Q: The target is phospholipase A2 from Testudines: MKSLFAVTLLIACTLSEAQGSLLEFRKMINQATSKSALLSYYGYGCYCASDGRGEPKDATDWCCHAHHCCYKRLKSSGCSGSRQRYSYTYKDGNILCALGGWCEEQVCDCDKNTALCLERNLKTFNNRYVRYRDRKCTGFTPRC

The starting minibinder is: MKTMEEILNIMFKKTDELREKGELTEEPVREALDYIVEVARENGQSEEFIDMIREFFRKLLARNQ

Predicted structure:
Amino acid sequence: MKSLFAVTLLIACTLSEAQGSLLEFRKMINQATSKSALLSYYGYGCYCASDGRGEPKDATDWCCHAHHCCYKRLKSSGCSGSRQRYSYTYKDGNILCALGGWCEEQVCDCDKNTALCLERNLKTFNNRYVRYRDRKCTGFTPRC
Amino acid sequence: MKTMEEILNIMFKKTDELREKGELTEEPVREALDYIVEVARENGQSEEFIDMIREFFRKLLARNQ
Repeated sequence: MKSLFAVTLLIACTLSEAQGSLLEFRKMINQATSKSALLSYYGYGCYCASDGRGEPKDATDWCCHAHHCCYKRLKSSGCSGSRQRYSYTYKDGNILCALGGWCEEQVCDCDKNTALCLERNLKTFNNRYVRYRDRKCTGFTPRC
Repeated sequence: MKTMEEILNIMFKKTDELREKGELTEEPVREALDYIVEVARENGQSEEFIDMIREFFRKLLARNQ
């Protein structure tokens, strides 16, 4: 009796621990932009939460499109962006990815470039694109 | 077992309901927070994820002062 329940609990804990860069990337975005990643960026425009479609809404949305392209390139090289953990430090607007395995460093670099891109485009951030509906994403879908 | 993404979607749905009712205020938000934290724990989510949920609700309240 106990062993089946304990195994189920352990599997759930292991899966939770294996979920990777979402927590690091969210924290990095919070640090770089002083905005909550979940309140401001998750679901922003057409590209800031999922594979998207249509014309990116603005410069912030283009940052997210580039991020999807970065992860896509790494997937071709055997790296799962969303499942890869990494370490970094943040100080005075600078992000330093820790030395590690190739996938760790590359995924961290994708996230770093995106967080800094979001920061650079804060002046055109538009609240009407927060939690934007997928059905409103129309027009030409840019290639990577 | 629910994933982080599924729990975040439940969280967003709950907060949308509160917003529509004009109830983005301290007590309804605290009740929503407690519910989402319980769902996260029942599904084996880490304390780091739960801290992310708490931060979300804290900032949500601050934004709606």

All structures and binding outcomes here are computational estimates, and none has been measured.

The binder's Lys59, in helix 3, has no dependable contacts because the starting design has no reliable pose. Is Lys59Glu a predicted downgrade?

A: No, an upgrade, and it becomes the incumbent. A pose emerges with Glu59 hydrogen-bonded to the target's Ser36. The carboxylate may supply an acceptor that lysine lacks.

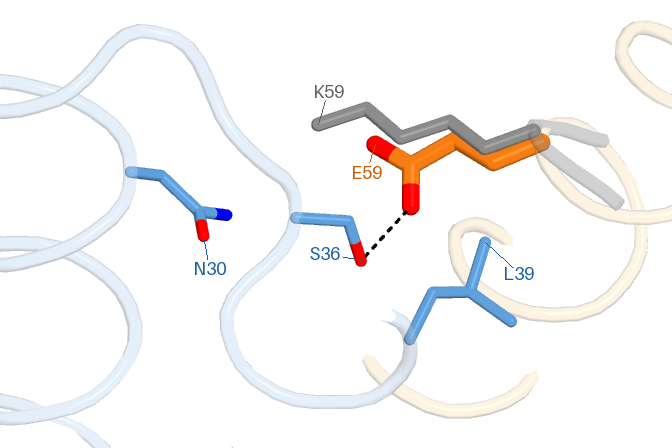
Lys59Glu near Asn30, Ser36 and Leu39, with the old side chain gray, the new one orange and target residues blue. In every panel, a dashed line is a polar contact in that particular model; the description keeps to bonds found in a majority of the models.

Q: Phe56, also in helix 3, rests against the target's Leu38 and Leu39. Does Phe56Val leave predicted binding intact?

A: Yes, essentially untouched, so the incumbent stays. Valine reaches both leucines, although the binder's Met4 loses the target's Leu23. An aromatic ring seems unnecessary here.

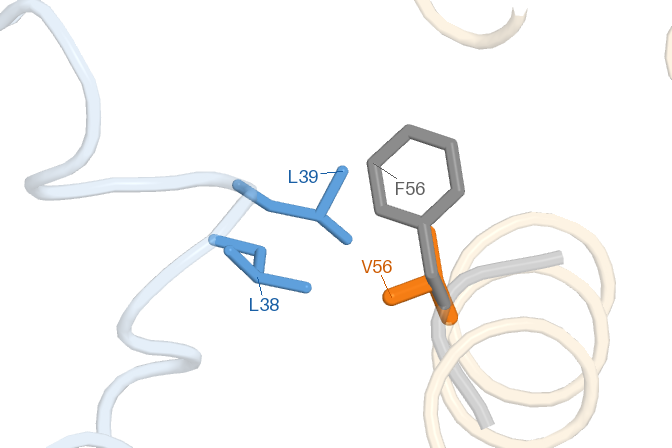
Phe56Val beside the target's Leu38 and Leu39.

Q: Glu59 hydrogen-bonds to the target's Ser36. Does Glu59Ser increase predicted binding, decrease it or leave it unchanged?

A: It decreases it. Serine only grazes the target's Ser36 and Leu39, and is probably too short to keep the bond.

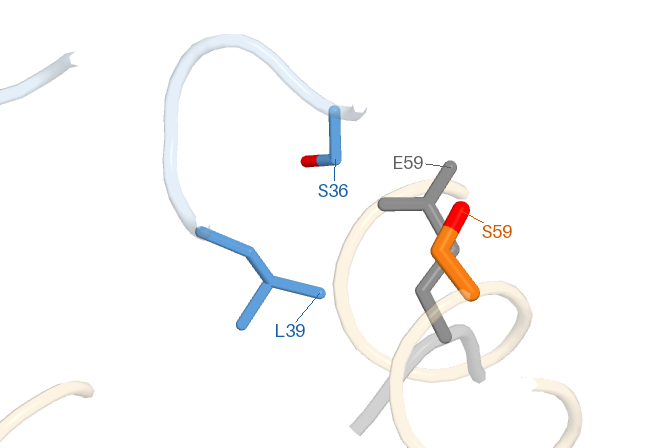
Glu59Ser beside the target's Ser36 and Leu39.

Q: Loop residue Ser46 brushes the target's Gln19 and Leu23, while Leu60 in helix 3 brushes its Leu39. Does Ser46Ile/Leu60Ala improve modelled binding?

A: No, it makes it far worse, and no reliable pose remains. Such light contacts don't explain the loss, and this variant cannot separate the two mutations.

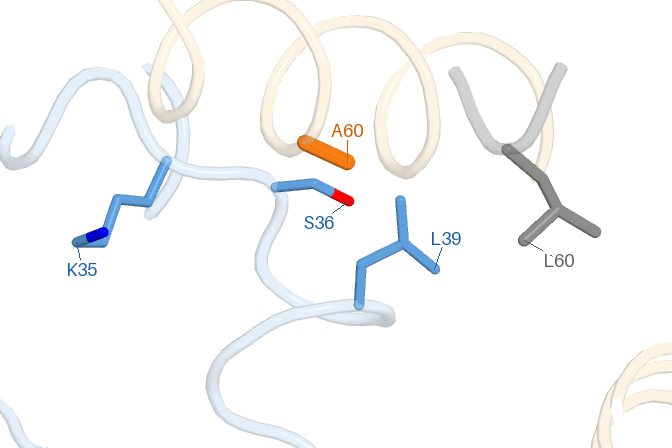
Leu60Ala, overlaid on the earlier pose, near the target's Lys35, Ser36 and Leu39.

Q: Glu55 in helix 3 forms a salt bridge with the target's Arg26. Should Glu55Tyr count as a predicted downgrade?

A: Yes, a large one, with no dependable pose. Neutral tyrosine cannot replace the charge pairing, which likely helps anchor the helix.

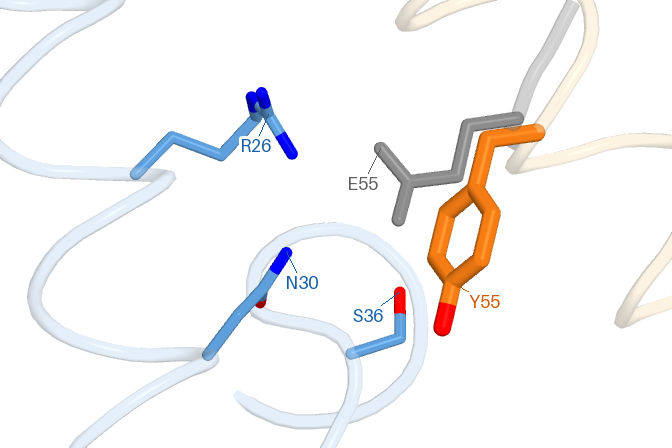
Glu55Tyr near the target's Arg26, Asn30 and Ser36.

Q: Ser46 sits at the edge of the target's Gln19 and Leu23. Is binding expected to survive Ser46Asp intact?

A: No, it is impaired. Aspartate only skims the target's Gln19. The contacts say little, though this loop may prefer a small, neutral residue.

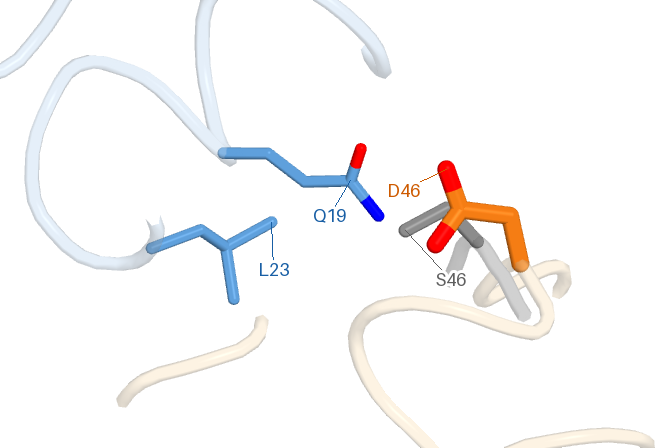
Ser46Asp beside the target's Gln19 and Leu23.

Q: Met52 in helix 3 lies against the target's Leu23, Arg26 and Leu38. How would you classify predicted binding with Met52Tyr?

A: Sharply decreased, with the pose no longer trustworthy. A rigid ring probably cannot fit where flexible methionine does.

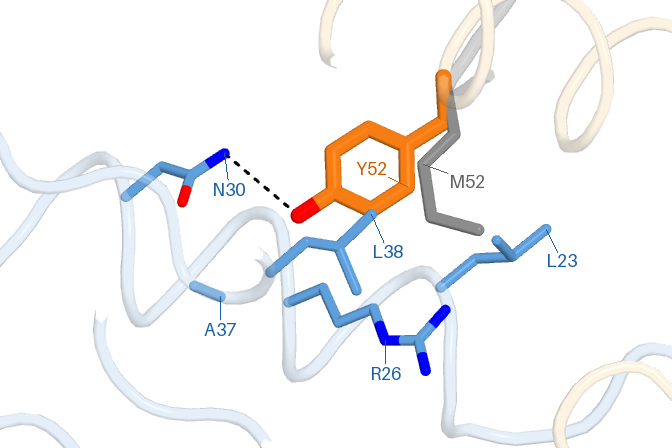
Met52Tyr among the target's Leu23, Arg26 and Leu38.

Q: Met1 makes no lasting target contact, while Phe12 in helix 1 leans on the target's Tyr42 and Arg131. Does Met1Arg/Phe12Lys improve computed binding?

A: No, it is far worse, and the pose becomes uncertain. Lys12 would replace hydrophobic contact with a positive charge near the target's Arg131, a plausible cause, though Arg1 may contribute.

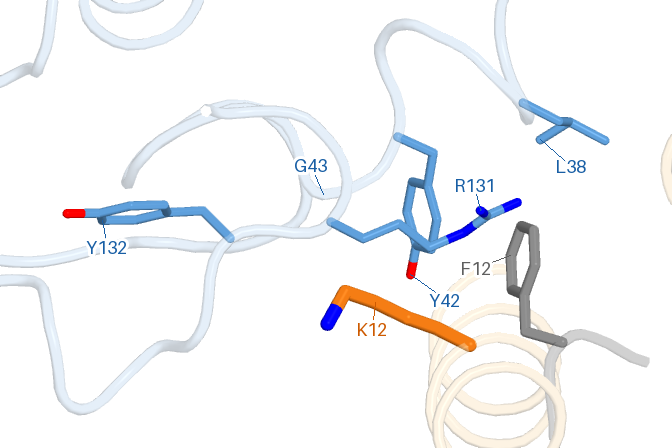
Phe12Lys near the target's Leu38, Tyr42 and Arg131.

Q: Glu5 in helix 1 grazes the target's Tyr42. In helix 3, Glu48 touches the target's Leu23 and pairs with its Arg85, and Glu55 pairs with its Arg26. Is Glu5Met/Glu48Ser/Glu55Gly a predicted step down?

A: Yes, a steep one, leaving no credible pose. Both salt bridges lose their acid, and glycine may loosen the helix, but the effects cannot be separated.

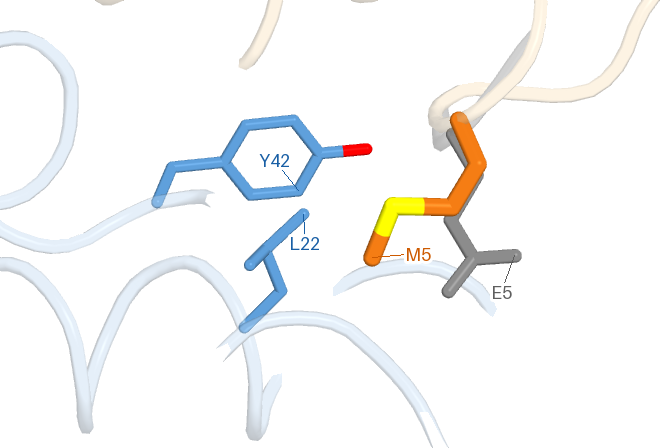
Glu5Met near the target's Leu22 and Tyr42.

Q: In helix 1, Leu8 contacts the target's Leu38 and Tyr42, and Phe12 its Tyr42 and Arg131. Glu59 bonds to its Ser36. Does Leu8Ala/Phe12Leu/Glu59Asp preserve modelled binding?

A: No, it impairs it, and no pose is reliable. All three side chains shrink, so together they may fall short of their partners.

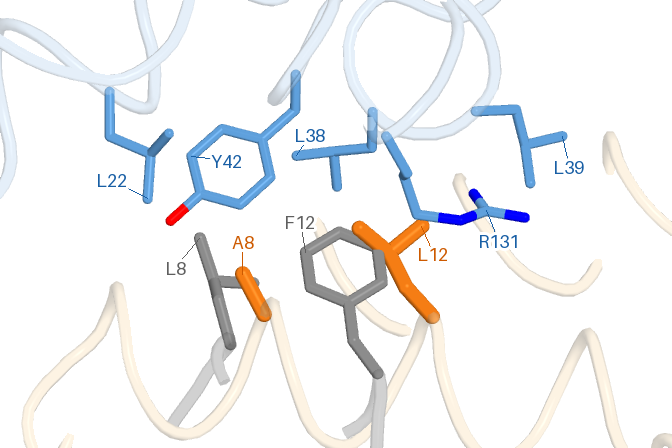
Phe12Leu and Leu8Ala near the target's Leu22, Leu38, Tyr42 and Arg131.

Q: Met4 in helix 1 touches the target's Gln19, Leu22 and Leu23, and loop residue Gln45 hydrogen-bonds to that Gln19. Which way does Met4Ile/Gln45Leu move predicted binding, if at all?

A: Up, making this the incumbent. Ile4, Leu45 and the binder's Phe49 now nestle against the target's Gln19, while Leu8 loses the target's Leu38. Nonpolar packing around the glutamine may outweigh the lost hydrogen bond.

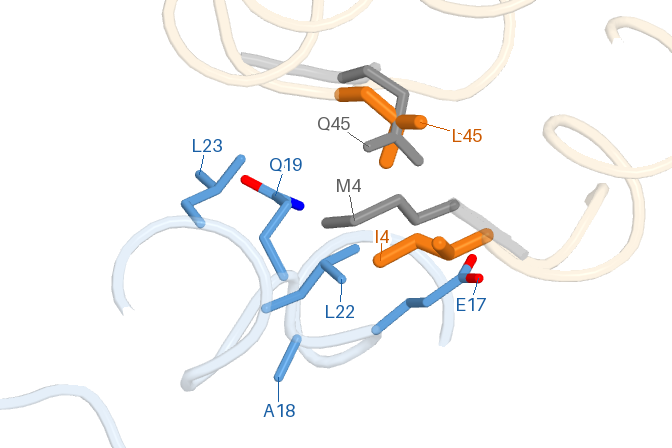
Met4Ile/Gln45Leu around the target's Ala18, Gln19, Leu22 and Leu23.

Q: Ile4 touches the target's Gln19, and Phe56 its Leu38 and Leu39. Is Ile4His/Phe56Met expected to improve binding?

A: No, it worsens it. Met56 keeps both leucines, and His4 bonds to the backbone of the target's Ala18 and Gln19, while the binder's Phe49 shifts from Gln19 to the target's Leu22. The contacts don't explain the decline, though burying polar histidine could be costly.

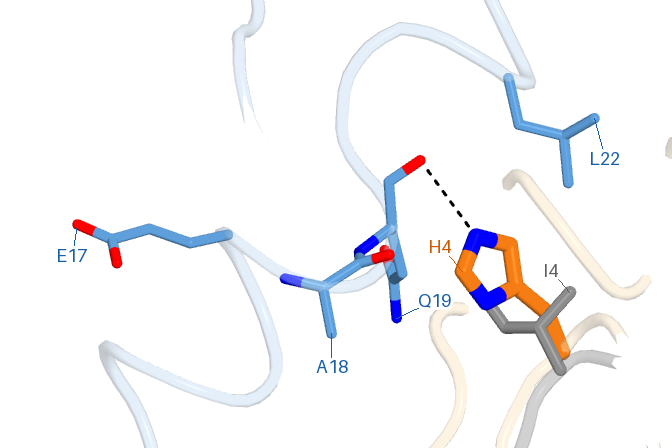
Ile4His near the target's Ala18, Gln19 and Leu22.

Q: Phe12 meets the target's Tyr42 and Arg131, and Phe56 its Leu38 and Leu39. Ile36 in helix 2 has no persistent target contact. Is Phe12Met/Ile36Met/Phe56Ile a predicted downgrade?

A: No, an upgrade, and the new incumbent. Met12 adds the target's Leu38 and Leu39, Ile56 adds its Arg26, and Met36 still makes no steady contact. The binder's Asn9 gains a hydrogen bond to the target's Tyr42, and Glu59 a salt bridge to its Arg26. Replacing the rings may let both helices settle better, though no mutation earns individual credit.

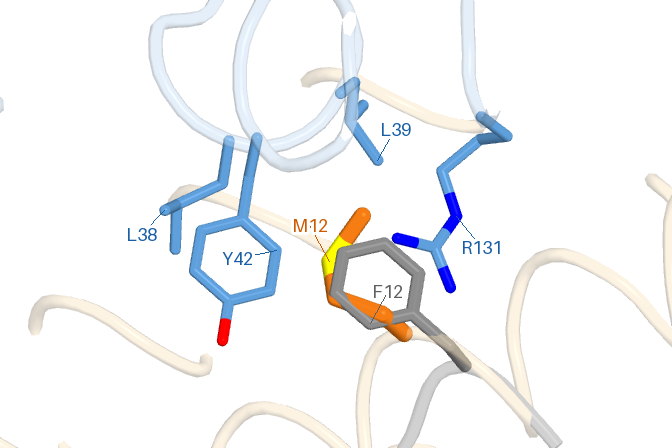
Phe12Met among the target's Leu38, Leu39, Tyr42 and Arg131.

Q: Glu5 skims the target's Tyr42 and Ser50, Met52 contacts its Leu23, Arg26 and Leu38, and Leu60 now rests on its Leu39. Does predicted binding hold up with Glu5Asp/Met52Ile/Leu60Met?

A: No, it suffers badly. Asp5 still skims the target's Tyr42 and Met60 keeps its Leu39, but Ile52 retains only Arg26. The salt bridges from the binder's Glu48 and Glu55 also vanish. Branched isoleucine may seat helix 3 poorly, although it isn't tested alone.

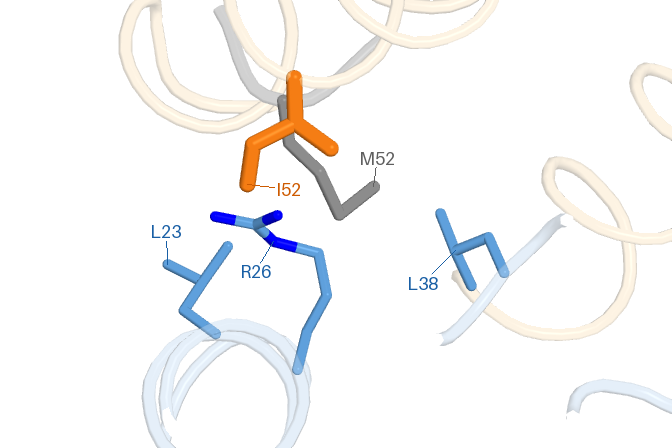
Met52Ile near the target's Leu23, Arg26 and Leu38.

Q: Leu8 now contacts the target's Leu22 and Tyr42, Phe49 in helix 3 its Gln19 and Leu22, and Met52 its Leu23, Arg26 and Leu38. How does Leu8Asp/Phe49Trp/Met52Glu affect computed binding?

A: It falls greatly, and no convincing pose survives. Two charges and a larger ring probably suit this leucine-rich surface poorly.

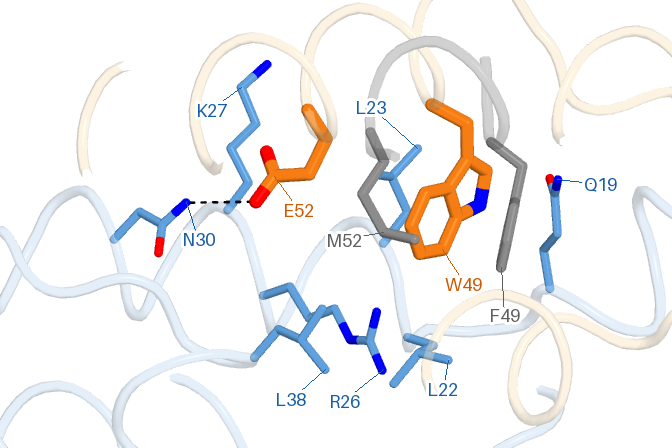
Phe49Trp and Met52Glu near the target's Gln19, Leu22, Leu23, Arg26 and Leu38.

Q: Leu45 has no steady target contact in the incumbent. Does reverting it with Leu45Gln improve predicted binding?

A: No, it makes it worse. Glutamine only brushes the target's Gln19, without its former hydrogen bond. Leucine may help by shaping the binder's loop, which the contacts cannot confirm.

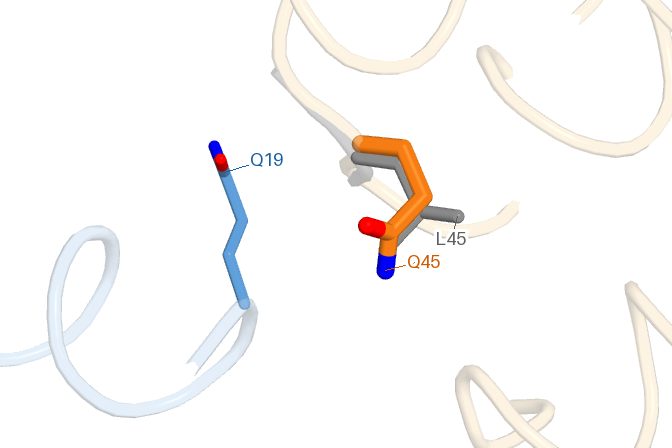
Leu45Gln beside the target's Gln19.

Q: Met52 and Ile56 both touch the target's Arg26 and Leu38, with Met52 also on its Leu23 and Ile56 on its Leu39. Glu59 bonds to its Arg26 and Ser36. Is Met52Phe/Ile56Glu/Glu59Leu a modelled downgrade?

A: Yes, a large one, and the pose shifts. Phe52 loses the target's Leu23. Glu56 hydrogen-bonds to the target's Asn30, Ser36 and the backbone of both leucines, while Leu59 lies against Asn30 and the Ser36 loop. These contacts seemingly cannot repay a lost salt bridge and a charge on the hydrophobic patch.

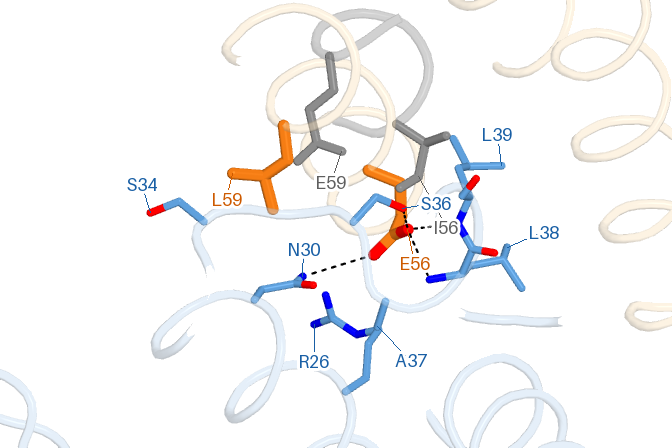
Ile56Glu and Glu59Leu near the target's Arg26, Asn30, Ser36, Leu38 and Leu39.

Q: Arg63 in helix 3 grazes the target's Ser36. Does Arg63Leu leave predicted binding intact?

A: Yes, and it improves it, becoming the incumbent. Leu63 only brushes the target's Leu39, but the binder's Arg19 gains a hydrogen bond to that residue's backbone, while Met52 loses the target's Leu38. The benefit may be indirect, perhaps from removing positive charge near a basic surface.

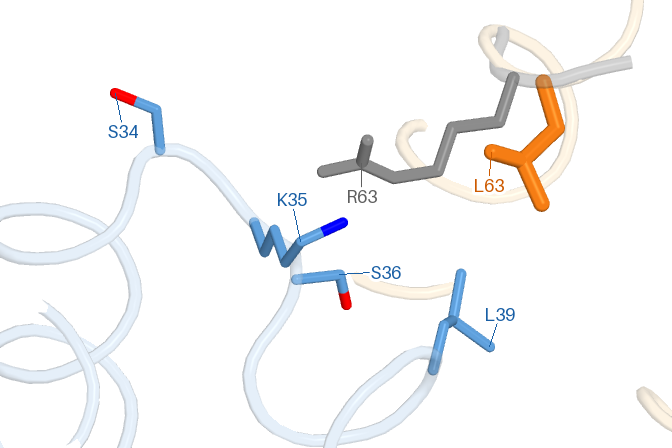
Arg63Leu near the target's Lys35, Ser36 and Leu39.

Q: Ser46 now hydrogen-bonds to the target's Gln19. With Ser46Ile alone, is predicted binding increased, decreased or unchanged?

A: Greatly decreased, with no reliable pose. Isoleucine lacks the hydroxyl and may crowd the loop. It could therefore account for the earlier Ser46Ile/Leu60Ala loss too.

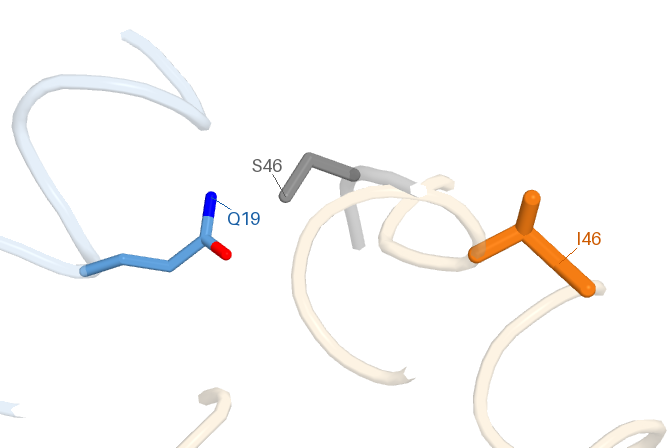
Ser46Ile, overlaid on the earlier pose, beside the target's Gln19.

Q: Which design comes out best overall?

A: The one carrying Met4Ile/Phe12Met/Ile36Met/Gln45Leu/Phe56Ile/Lys59Glu/Arg63Leu, predicted to bind far better than the start through a confidently modelled interface: MKTIEEILNIMMKKTDELREKGELTEEPVREALDYMVEVARENGLSEEFIDMIREIFRELLALNQ

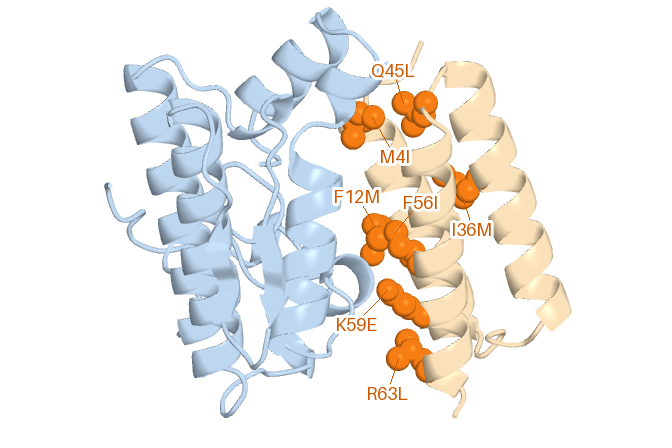
The final complex, with the target pale blue, the binder pale orange and side chains that differ from the start as orange spheres.

Q: What does this target want from a binder?

A: The predictions favor a hydrophobic center supplied by helices 1 and 3. The binder's Leu8, Met12, Phe49, Met52, Ile56 and Leu60 cover the target's Leu22, Leu23, Leu38, Leu39 and Tyr42. Flexible methionine looks best at 52, while 56 accepts aliphatic side chains.

Around that center, they favor acids facing the target's arginines: Glu55 and Glu59 for Arg26, Glu48 for Arg85, and Asp16 for Arg131. Glu59 also reaches the target's Asn30 and Ser36. Small, neutral Ser46 suits the target's Gln19, and leucine is preferred at binder positions 45 and 63.

They argue against a ring at 52, isoleucine or aspartate at 46, shortening Glu59 and removing the salt bridges. Charges in the hydrophobic center also look unfavorable, though that evidence comes only from combined mutations.